Shaping a Minibinder Against a DUF4919 Protein

The starting design is a 64-residue minibinder that lays its third helix across a largely helical surface of a DUF4919 domain-containing protein from Prosthecobacter sp. Every structure and outcome here is a computed prediction, and none comes from an experiment.

Target: MREHLFTYLEQPSLETFMALRQAALSSEGFDPYSSELDGISALMEAGSWEQVIETISKSLFPNHLLSPGAHMSLGFAYHKLGREKESRFEQVVYTALLDGIKSTGAGTEEQPYHVTRTSDEYDLLMVEELRPTQQALIKKDGRAYDVMTTESGQKVWFDITEIMTLLDRRLGIQPE

Starting binder: MSELKKYEKIIEIIRRLIKELRKKKMNDEEIIEIIMEELKDYIEENGLSTQIVEFLIYRLIFSR

Here is the predicted structure of the unmutated complex.
């Protein structure tokens, strides 16, 4: 997985991003719904920047290496500690991962974005300046989608088929 | 993400302030400091975390 990330960073393309994405989805123990980072906001509120870094760094493999939000949080924590070289690297990764997600589609029903975890949907919507007001799970033609309705009534489509399949396997739910 | 619901309005304010301050060719550190000072009373009155607001400013500045 790390090797695919560096290949993508050096040679940014849909092809190198999709190879990275597939490596993450295929990683042993990958959990797209991991709660490892649920406590990060509280650590930030307390100014516990070293603990933010430690907690996120432990989570990167296998679960959060592709999470744009995780890298943004790392970047901020490094910045608060004056570790600007590390902060800048995390900002580069954050940008590259969002660009990769954007390159997978257009956010339409016909060309949905593809994510490796549902929290990535909110990272993308924030950068696009879109405020979600409703979320719907839609299953259609053997695929699963998160459809986010924004404040303006725009619908943004995310294909989550692979992560829903992984979730079903972890819970012991038989495929349909 | 649900914990950011109380921050939705301040995010809109921050976006506008960033755009205005960039017209004045301020650097990012100056923008953060000015917005934190401008929103100081709003943060207190609405029970927001100053660290989370600073993170949101940082995030919105870099995401351009």
């Amino acid at each position: 997985m790390r090797e695919h990330l560096f290949t993508y960073l050096e040679q940014p393309s849909l092809e190198t991003f999709m190879a990275l994405r597939q490596a993450a989805l295929s990683s042993e123990g990958f959990d797209p719904y991991s709660s490892e980072l649920d406590g990060i906001s509280a650590l930030m509120e307390a100014g516990s920047w070293e603990q933010v870094i430690e907690t996120i760094s432990k989570s990167l493999f296998p679960n959060h290496l592709l999470s744009p939000g995780a890298h943004m949080s790392l970047g901020f924590a490094y910045h608060k500690l004056g570790r600007e070289k590390e902060s800048r690297f995390e900002q580069v990764v954050y940008t590259a991962l969002l660009d990769g997600i954007k390159s997978t589609g257009a956010g339409t029903e016909e060309q949905p974005y593809h994510v490796t975890r549902t929290s990535d949907e909110y990272d993308l919507l924030m950068v696009e300046e879109l405020r979600p007001t409703q979320q719907a799970l839609i299953k259609k033609d053997g695929r699963a989608y998160d459809v986010m309705t924004t404040e303006s009534g725009q619908k943004v489509w995310f294909d989550i088929t692979e992560i829903m399949t992984l979730l079903d396997r972890r819970l012991g739910i038989q495929p349909e | 993400m649900s914990e950011l619901k109380k921050y939705e309005k301040i995010i809109e304010i921050i976006r506008r302030l960033i755009k205005e301050l960039r017209k004045k060719k301020m650097n990012d550190e100056e923008i953060i400091e000015i917005i934190m000072e401008e929103l100081k009373d709003y943060i207190e009155e609405n029970g927001l975390s100053t660290q989370i607001v600073e993170f949101l400013i940082y995030r919105l500045i870099f995401s351009r």

Along that helix, binder Ile52, Phe55, Tyr58 and Phe62 cover a patch that includes target Met44, Met72 and Phe76. Binder Glu54 and Arg59 form salt bridges with target Lys80 and Asp123, while the first helix reaches target Glu129 and Arg131. Each mutant is compared with the incumbent, the best design up to that point.

The Tyr58His mutant ranks far worse. Tyrosine lies against target Met72, Gly75, Phe76 and His79, hydrogen bonding to Ser87, Gln91 and the Gly75 backbone. Histidine keeps only the Phe76 and His79 contacts, probably because it is too short to reach the polar partners. New hydrogen bonds elsewhere do not compensate.

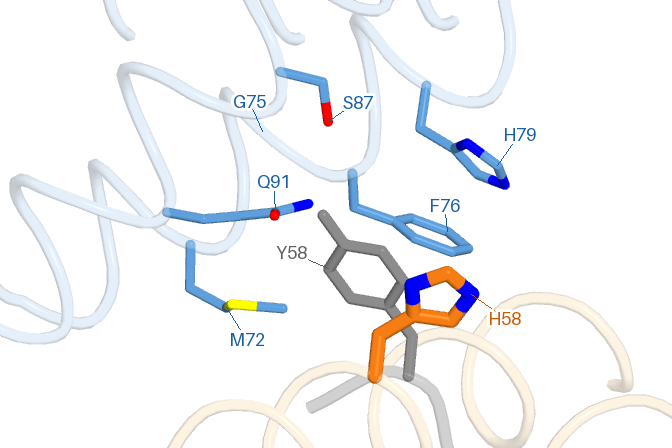
Tyr58His beside target Gly75, Phe76, His79, Ser87 and Gln91, with the old side chain gray, the new one orange and target residues blue. In every panel, a dashed line is a polar contact in that particular model; the text follows the consensus of the predictions, so the two can differ.

Met1Gly leaves the ranking essentially unchanged. Methionine rests on target Tyr122 and glycine finds no lasting partner, so this terminal contact appears dispensable.

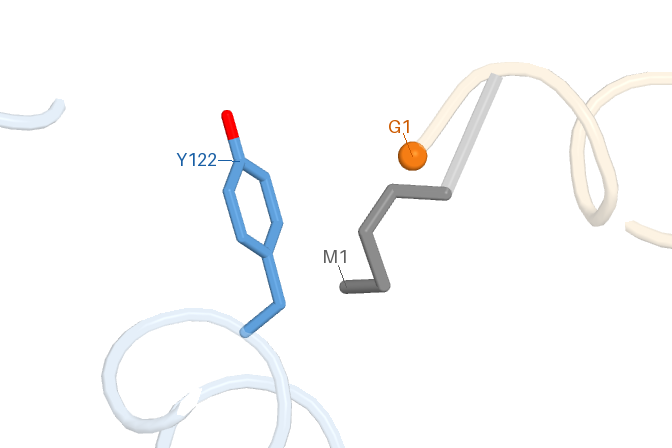
Met1Gly near target Tyr122.

Together, Ile52Tyr, Phe62Thr and Ser63Leu are predicted to destabilize the complex greatly. Tyr52 keeps isoleucine's neighbors, target Ser41, Met44 and Glu45. Thr62 trades contact with target Met72 and Gln91 for a hydrogen bond to Tyr94, while Leu63 gives up serine's bond to that tyrosine and lies against it instead. Binder Tyr58 also loses touch with target Met72. The added bulk may unsettle the helix, but no single edit can be blamed.

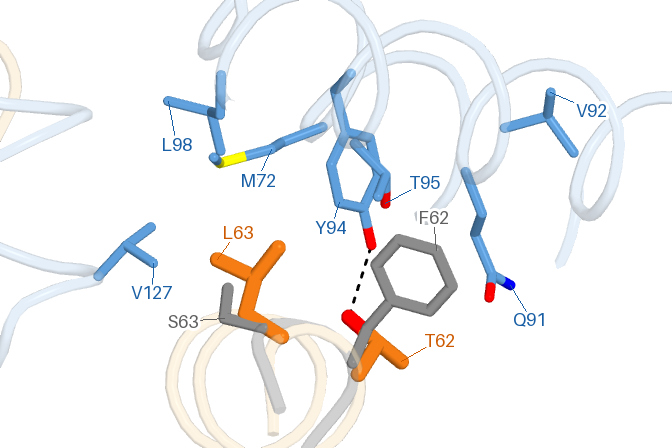
Ser63Leu and Phe62Thr among target Met72, Gln91, Tyr94 and Val127.

For Glu54Arg, the predicted effect is strongly negative. Glutamate lies against target Phe76 and pairs with Lys80, whereas the mutant cannot be placed reliably on the target. A positive charge facing that lysine plausibly turns attraction into repulsion.

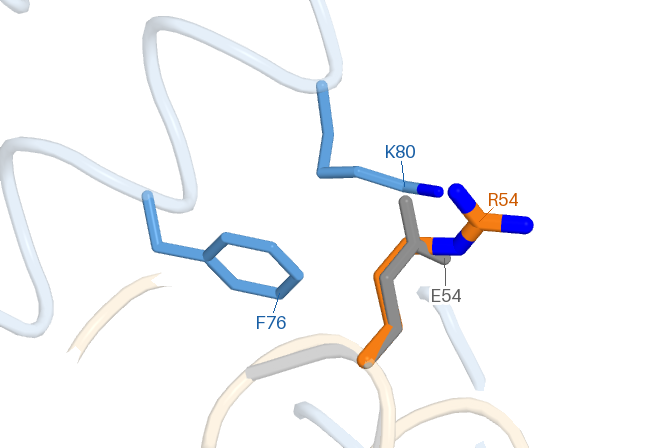
Glu54Arg, overlaid on the earlier design's pose, beside target Phe76 and Lys80.

Gln51Asn is predicted to improve binding and becomes the incumbent. Like glutamine, asparagine touches target Trp49, but it adds hydrogen bonds to the backbone of Met44 and Glu45. One methylene shorter, it seems to hold its amide at a better distance, with less flexibility to lose.

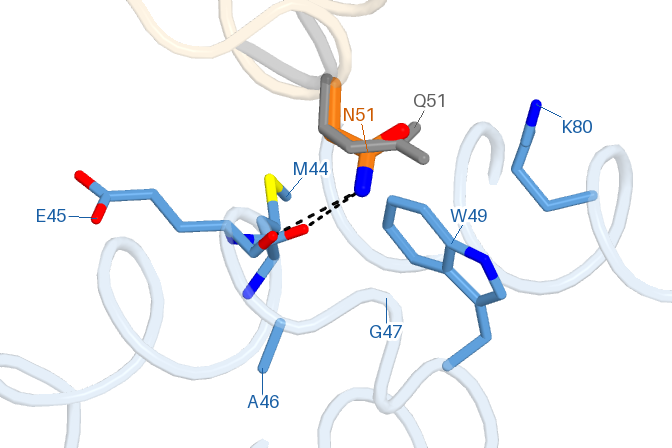
Gln51Asn with target Met44, Glu45 and Trp49.

The mutant combining Ile11Val, Glu12Leu and Arg15Pro ranks worse. Val11 loses a faint contact with target Met126, and Leu12 removes a negative charge near target Glu151 while only grazing Arg131. Pro15 still meets target Glu129 but lacks arginine's hydrogen bond to the Met126 backbone. Proline also disrupts helices, making it a likely, though unproven, cause.

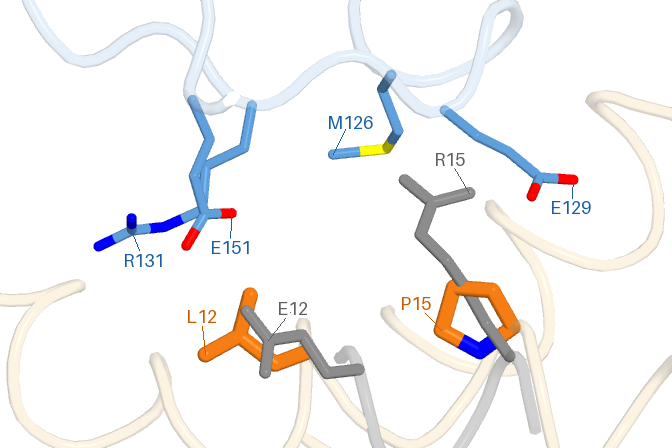
Arg15Pro and Glu12Leu near target Met126, Glu129, Arg131 and Glu151.

Glu8Gln has no appreciable predicted effect. The salt bridge to target Arg131 becomes a hydrogen bond, suggesting that a neutral polar partner serves about as well here.

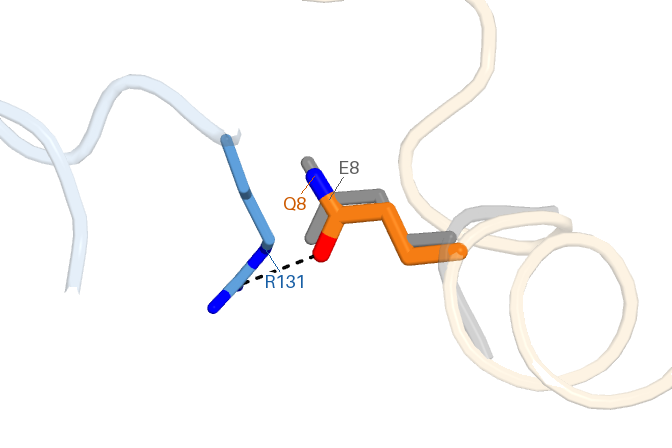
Glu8Gln beside target Arg131.

Glu54Gly, Phe55Leu and Arg59His together are predicted to impair binding severely. No dependable arrangement emerges, so the new contacts are unknown. The edits remove the charges that paired with target Lys80 and Asp123, along with the ring seated among Met44, Met72, Ser73 and Phe76. Their separate costs cannot be resolved.

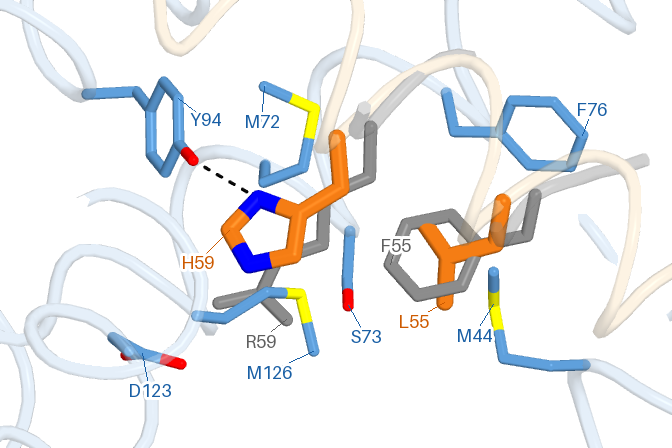
Arg59His and Phe55Leu with target Met44, Met72, Phe76 and Asp123.

Glu54Phe ranks far below the incumbent, and its position on the target is uncertain. A ring might seem a good neighbor for target Phe76, but it cannot form a salt bridge with Lys80. Repulsion alone therefore cannot explain this position's sensitivity; losing the acid, or adding bulk, probably matters too.

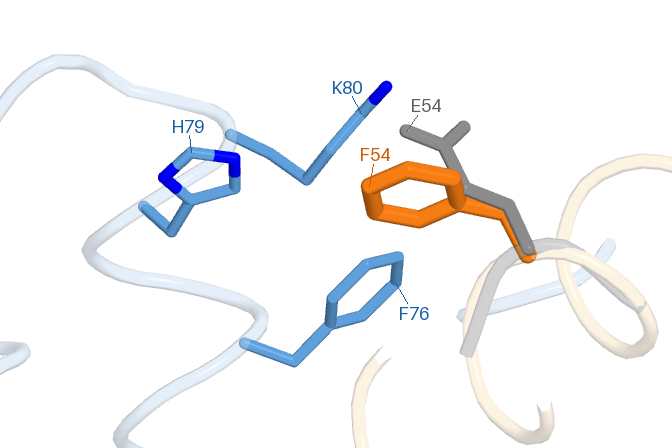
Glu54Phe, superimposed on the earlier design's pose, near target Phe76, His79 and Lys80.

With Glu12Lys, Glu54Arg and Phe55Gln, the predicted effect is sharply negative, and the model settles on no trustworthy complex. Lys12 could in principle complement target Glu151, while Gln55 puts a polar group where a ring covered nonpolar surface. Since Glu54Arg is so damaging alone, little can be learned about its companions.

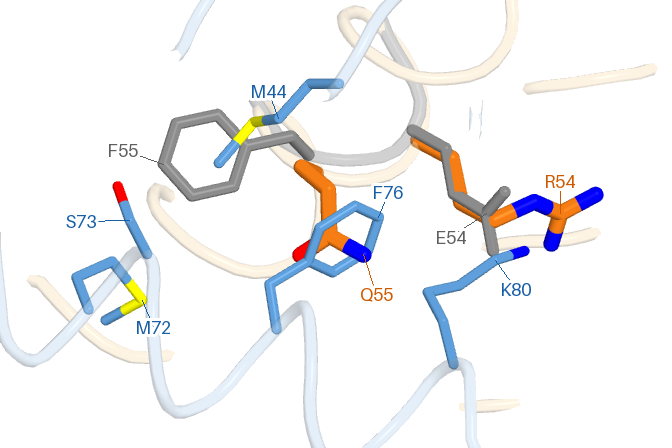
Phe55Gln and Glu54Arg, placed on the earlier design's pose, with target Met44, Met72, Phe76 and Lys80.

The Ser2Tyr mutant ranks level with the incumbent. Serine has no consistent partner, whereas tyrosine reaches target Ser41. Elsewhere, a salt bridge between binder Lys19 and target Glu129 disappears. These peripheral changes may be minor or may cancel.

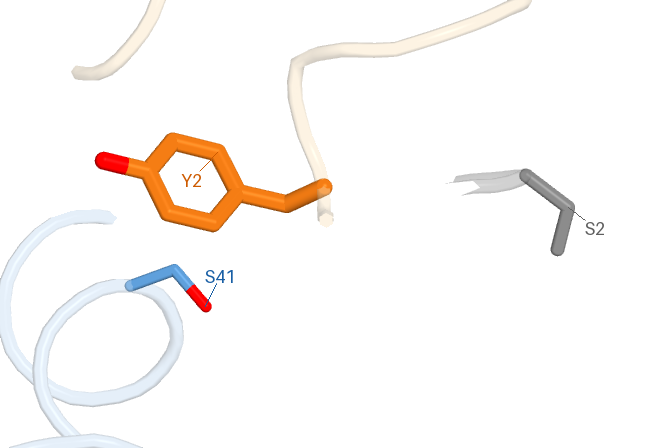
Ser2Tyr near target Ser41, with the old binder overlaid on the new pose.

Glu54Lys is predicted to destabilize the complex heavily, leaving no credible binding geometry. Like arginine, lysine removes the acid that paired with target Lys80 and presumably adds repulsion.

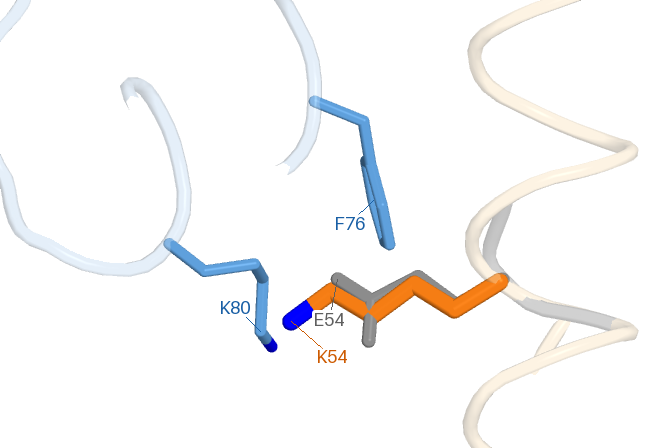
Glu54Lys, overlaid on the earlier design's pose, beside target Phe76 and Lys80.

On its own, Ile11Val makes little difference to the ranking. The light touch on target Met126 goes, as does the bridge from binder Lys19 to target Glu129. The earlier decline with this edit therefore more likely arose from Glu12Leu or Arg15Pro.

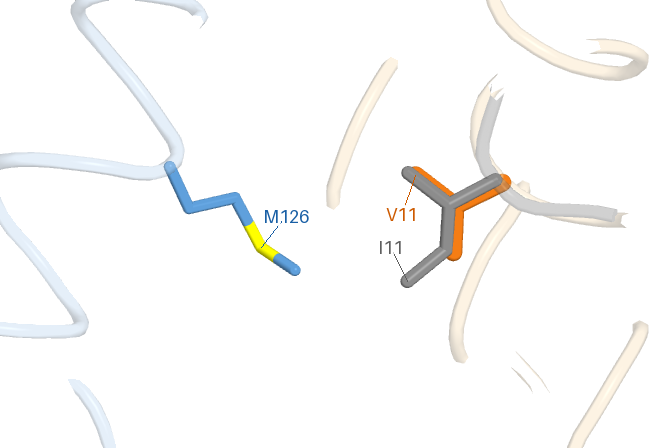
Ile11Val near target Met126.

The combination of Lys9Asp, Thr50Pro and Phe62Val ranks better, and all three edits pass into the new incumbent. Asp9 forms a salt bridge with target Arg131, where lysine had no stable contact. Position 50 stays clear of the target, though proline is often tolerated at the start of a helix. Val62 nestles against target Met72, Gln91 and Tyr94, whereas phenylalanine in the previous incumbent met only Gln91. Binder Arg64 also gains a bridge to target Glu129. Better charge pairing and a snugger fit may both contribute, but no edit is isolated.

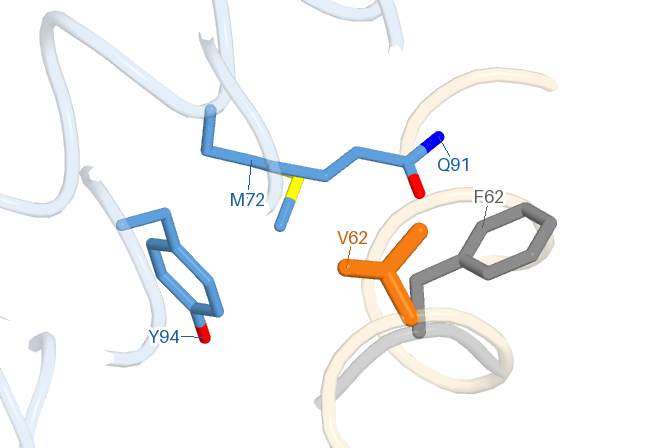
Phe62Val among target Met72, Gln91 and Tyr94.

Ile11Leu, Glu54Thr and Arg64His are jointly predicted to impair binding. Leu11 brushes target Met126 just as isoleucine did. Thr54 keeps contact with target Phe76 but loses Lys80, and His64 only skims target Val127 and Glu129, without arginine's salt bridge. The lost charge pairs are the likely cost, consistent with the other edits at position 54.

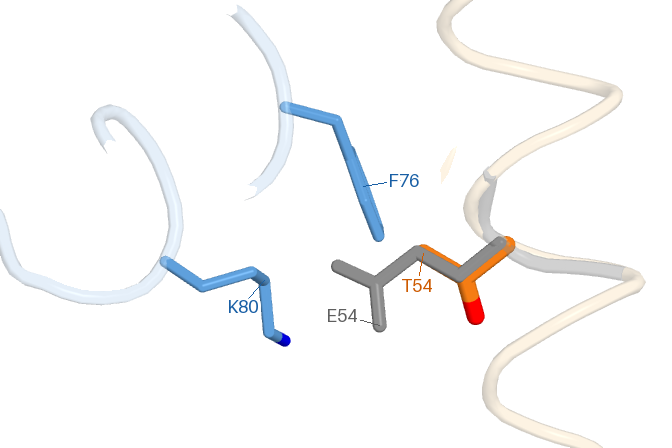
Glu54Thr beside target Phe76 and Lys80.

Lys23Arg, Arg59Ser and Ser63Ala together rank about even with the incumbent and are not kept. Position 23 remains away from the target. Ser59 still touches target Met72 but loses Met126 and the Asp123 salt bridge, and Ala63 rests on target Tyr94 without a hydrogen bond. The bridge from binder Arg64 to target Glu129 also goes. The contacts do not explain why these losses cost so little.

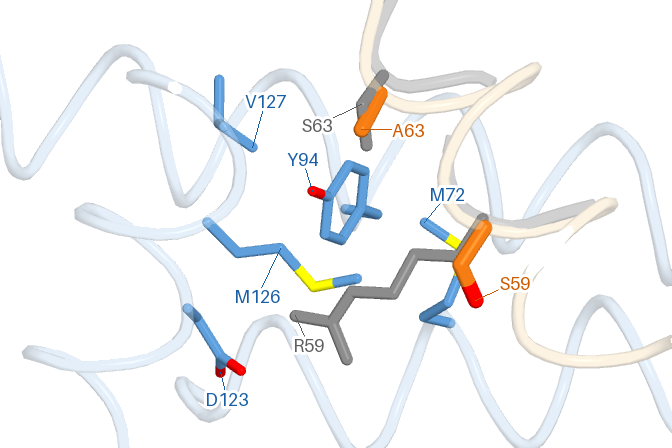
Arg59Ser and Ser63Ala near target Met72, Tyr94, Asp123 and Met126.

The best design overall carries Lys9Asp, Thr50Pro, Gln51Asn and Phe62Val. It ranks better than the start, and its interface is predicted with confidence.

Final binder: MSELKKYEDIIEIIRRLIKELRKKKMNDEEIIEIIMEELKDYIEENGLSPNIVEFLIYRLIVSR

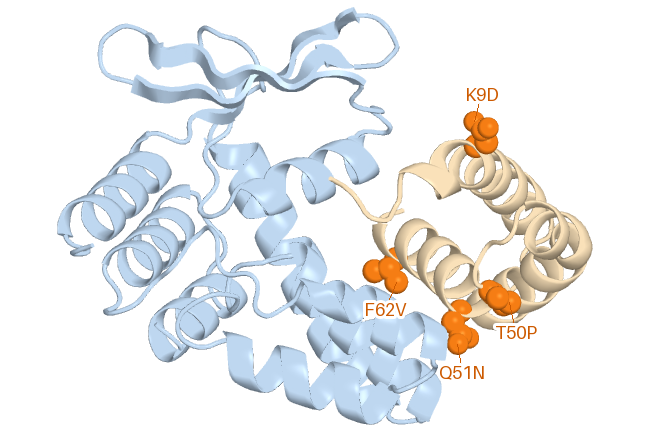
The final complex, with the target pale blue, the binder pale orange and side chains that differ from the start as orange spheres.

Against this target, the predictions favor an interface carried by the binder's third helix. Position 54 calls for glutamate facing target Lys80, position 58 for tyrosine reaching target Gly75, Ser87 and Gln91, and position 51 for a short amide that bonds to the backbone of target Met44 and Glu45. Nonpolar Ile52, Phe55 and Val62 cover the surface from target Met44 to Tyr94, although none was varied alone. Around the edge, the favored design sets Asp9 against target Arg131, and Arg15 and Arg64 against target Glu129. Positions 1, 2, 8 and 11 tolerate the edits tried, as do 59 and 63 in one combination. The predictions argue most clearly against a basic or aromatic residue at 54 and histidine at 58, and more tentatively against proline within the first helix or added bulk at 52 and 63.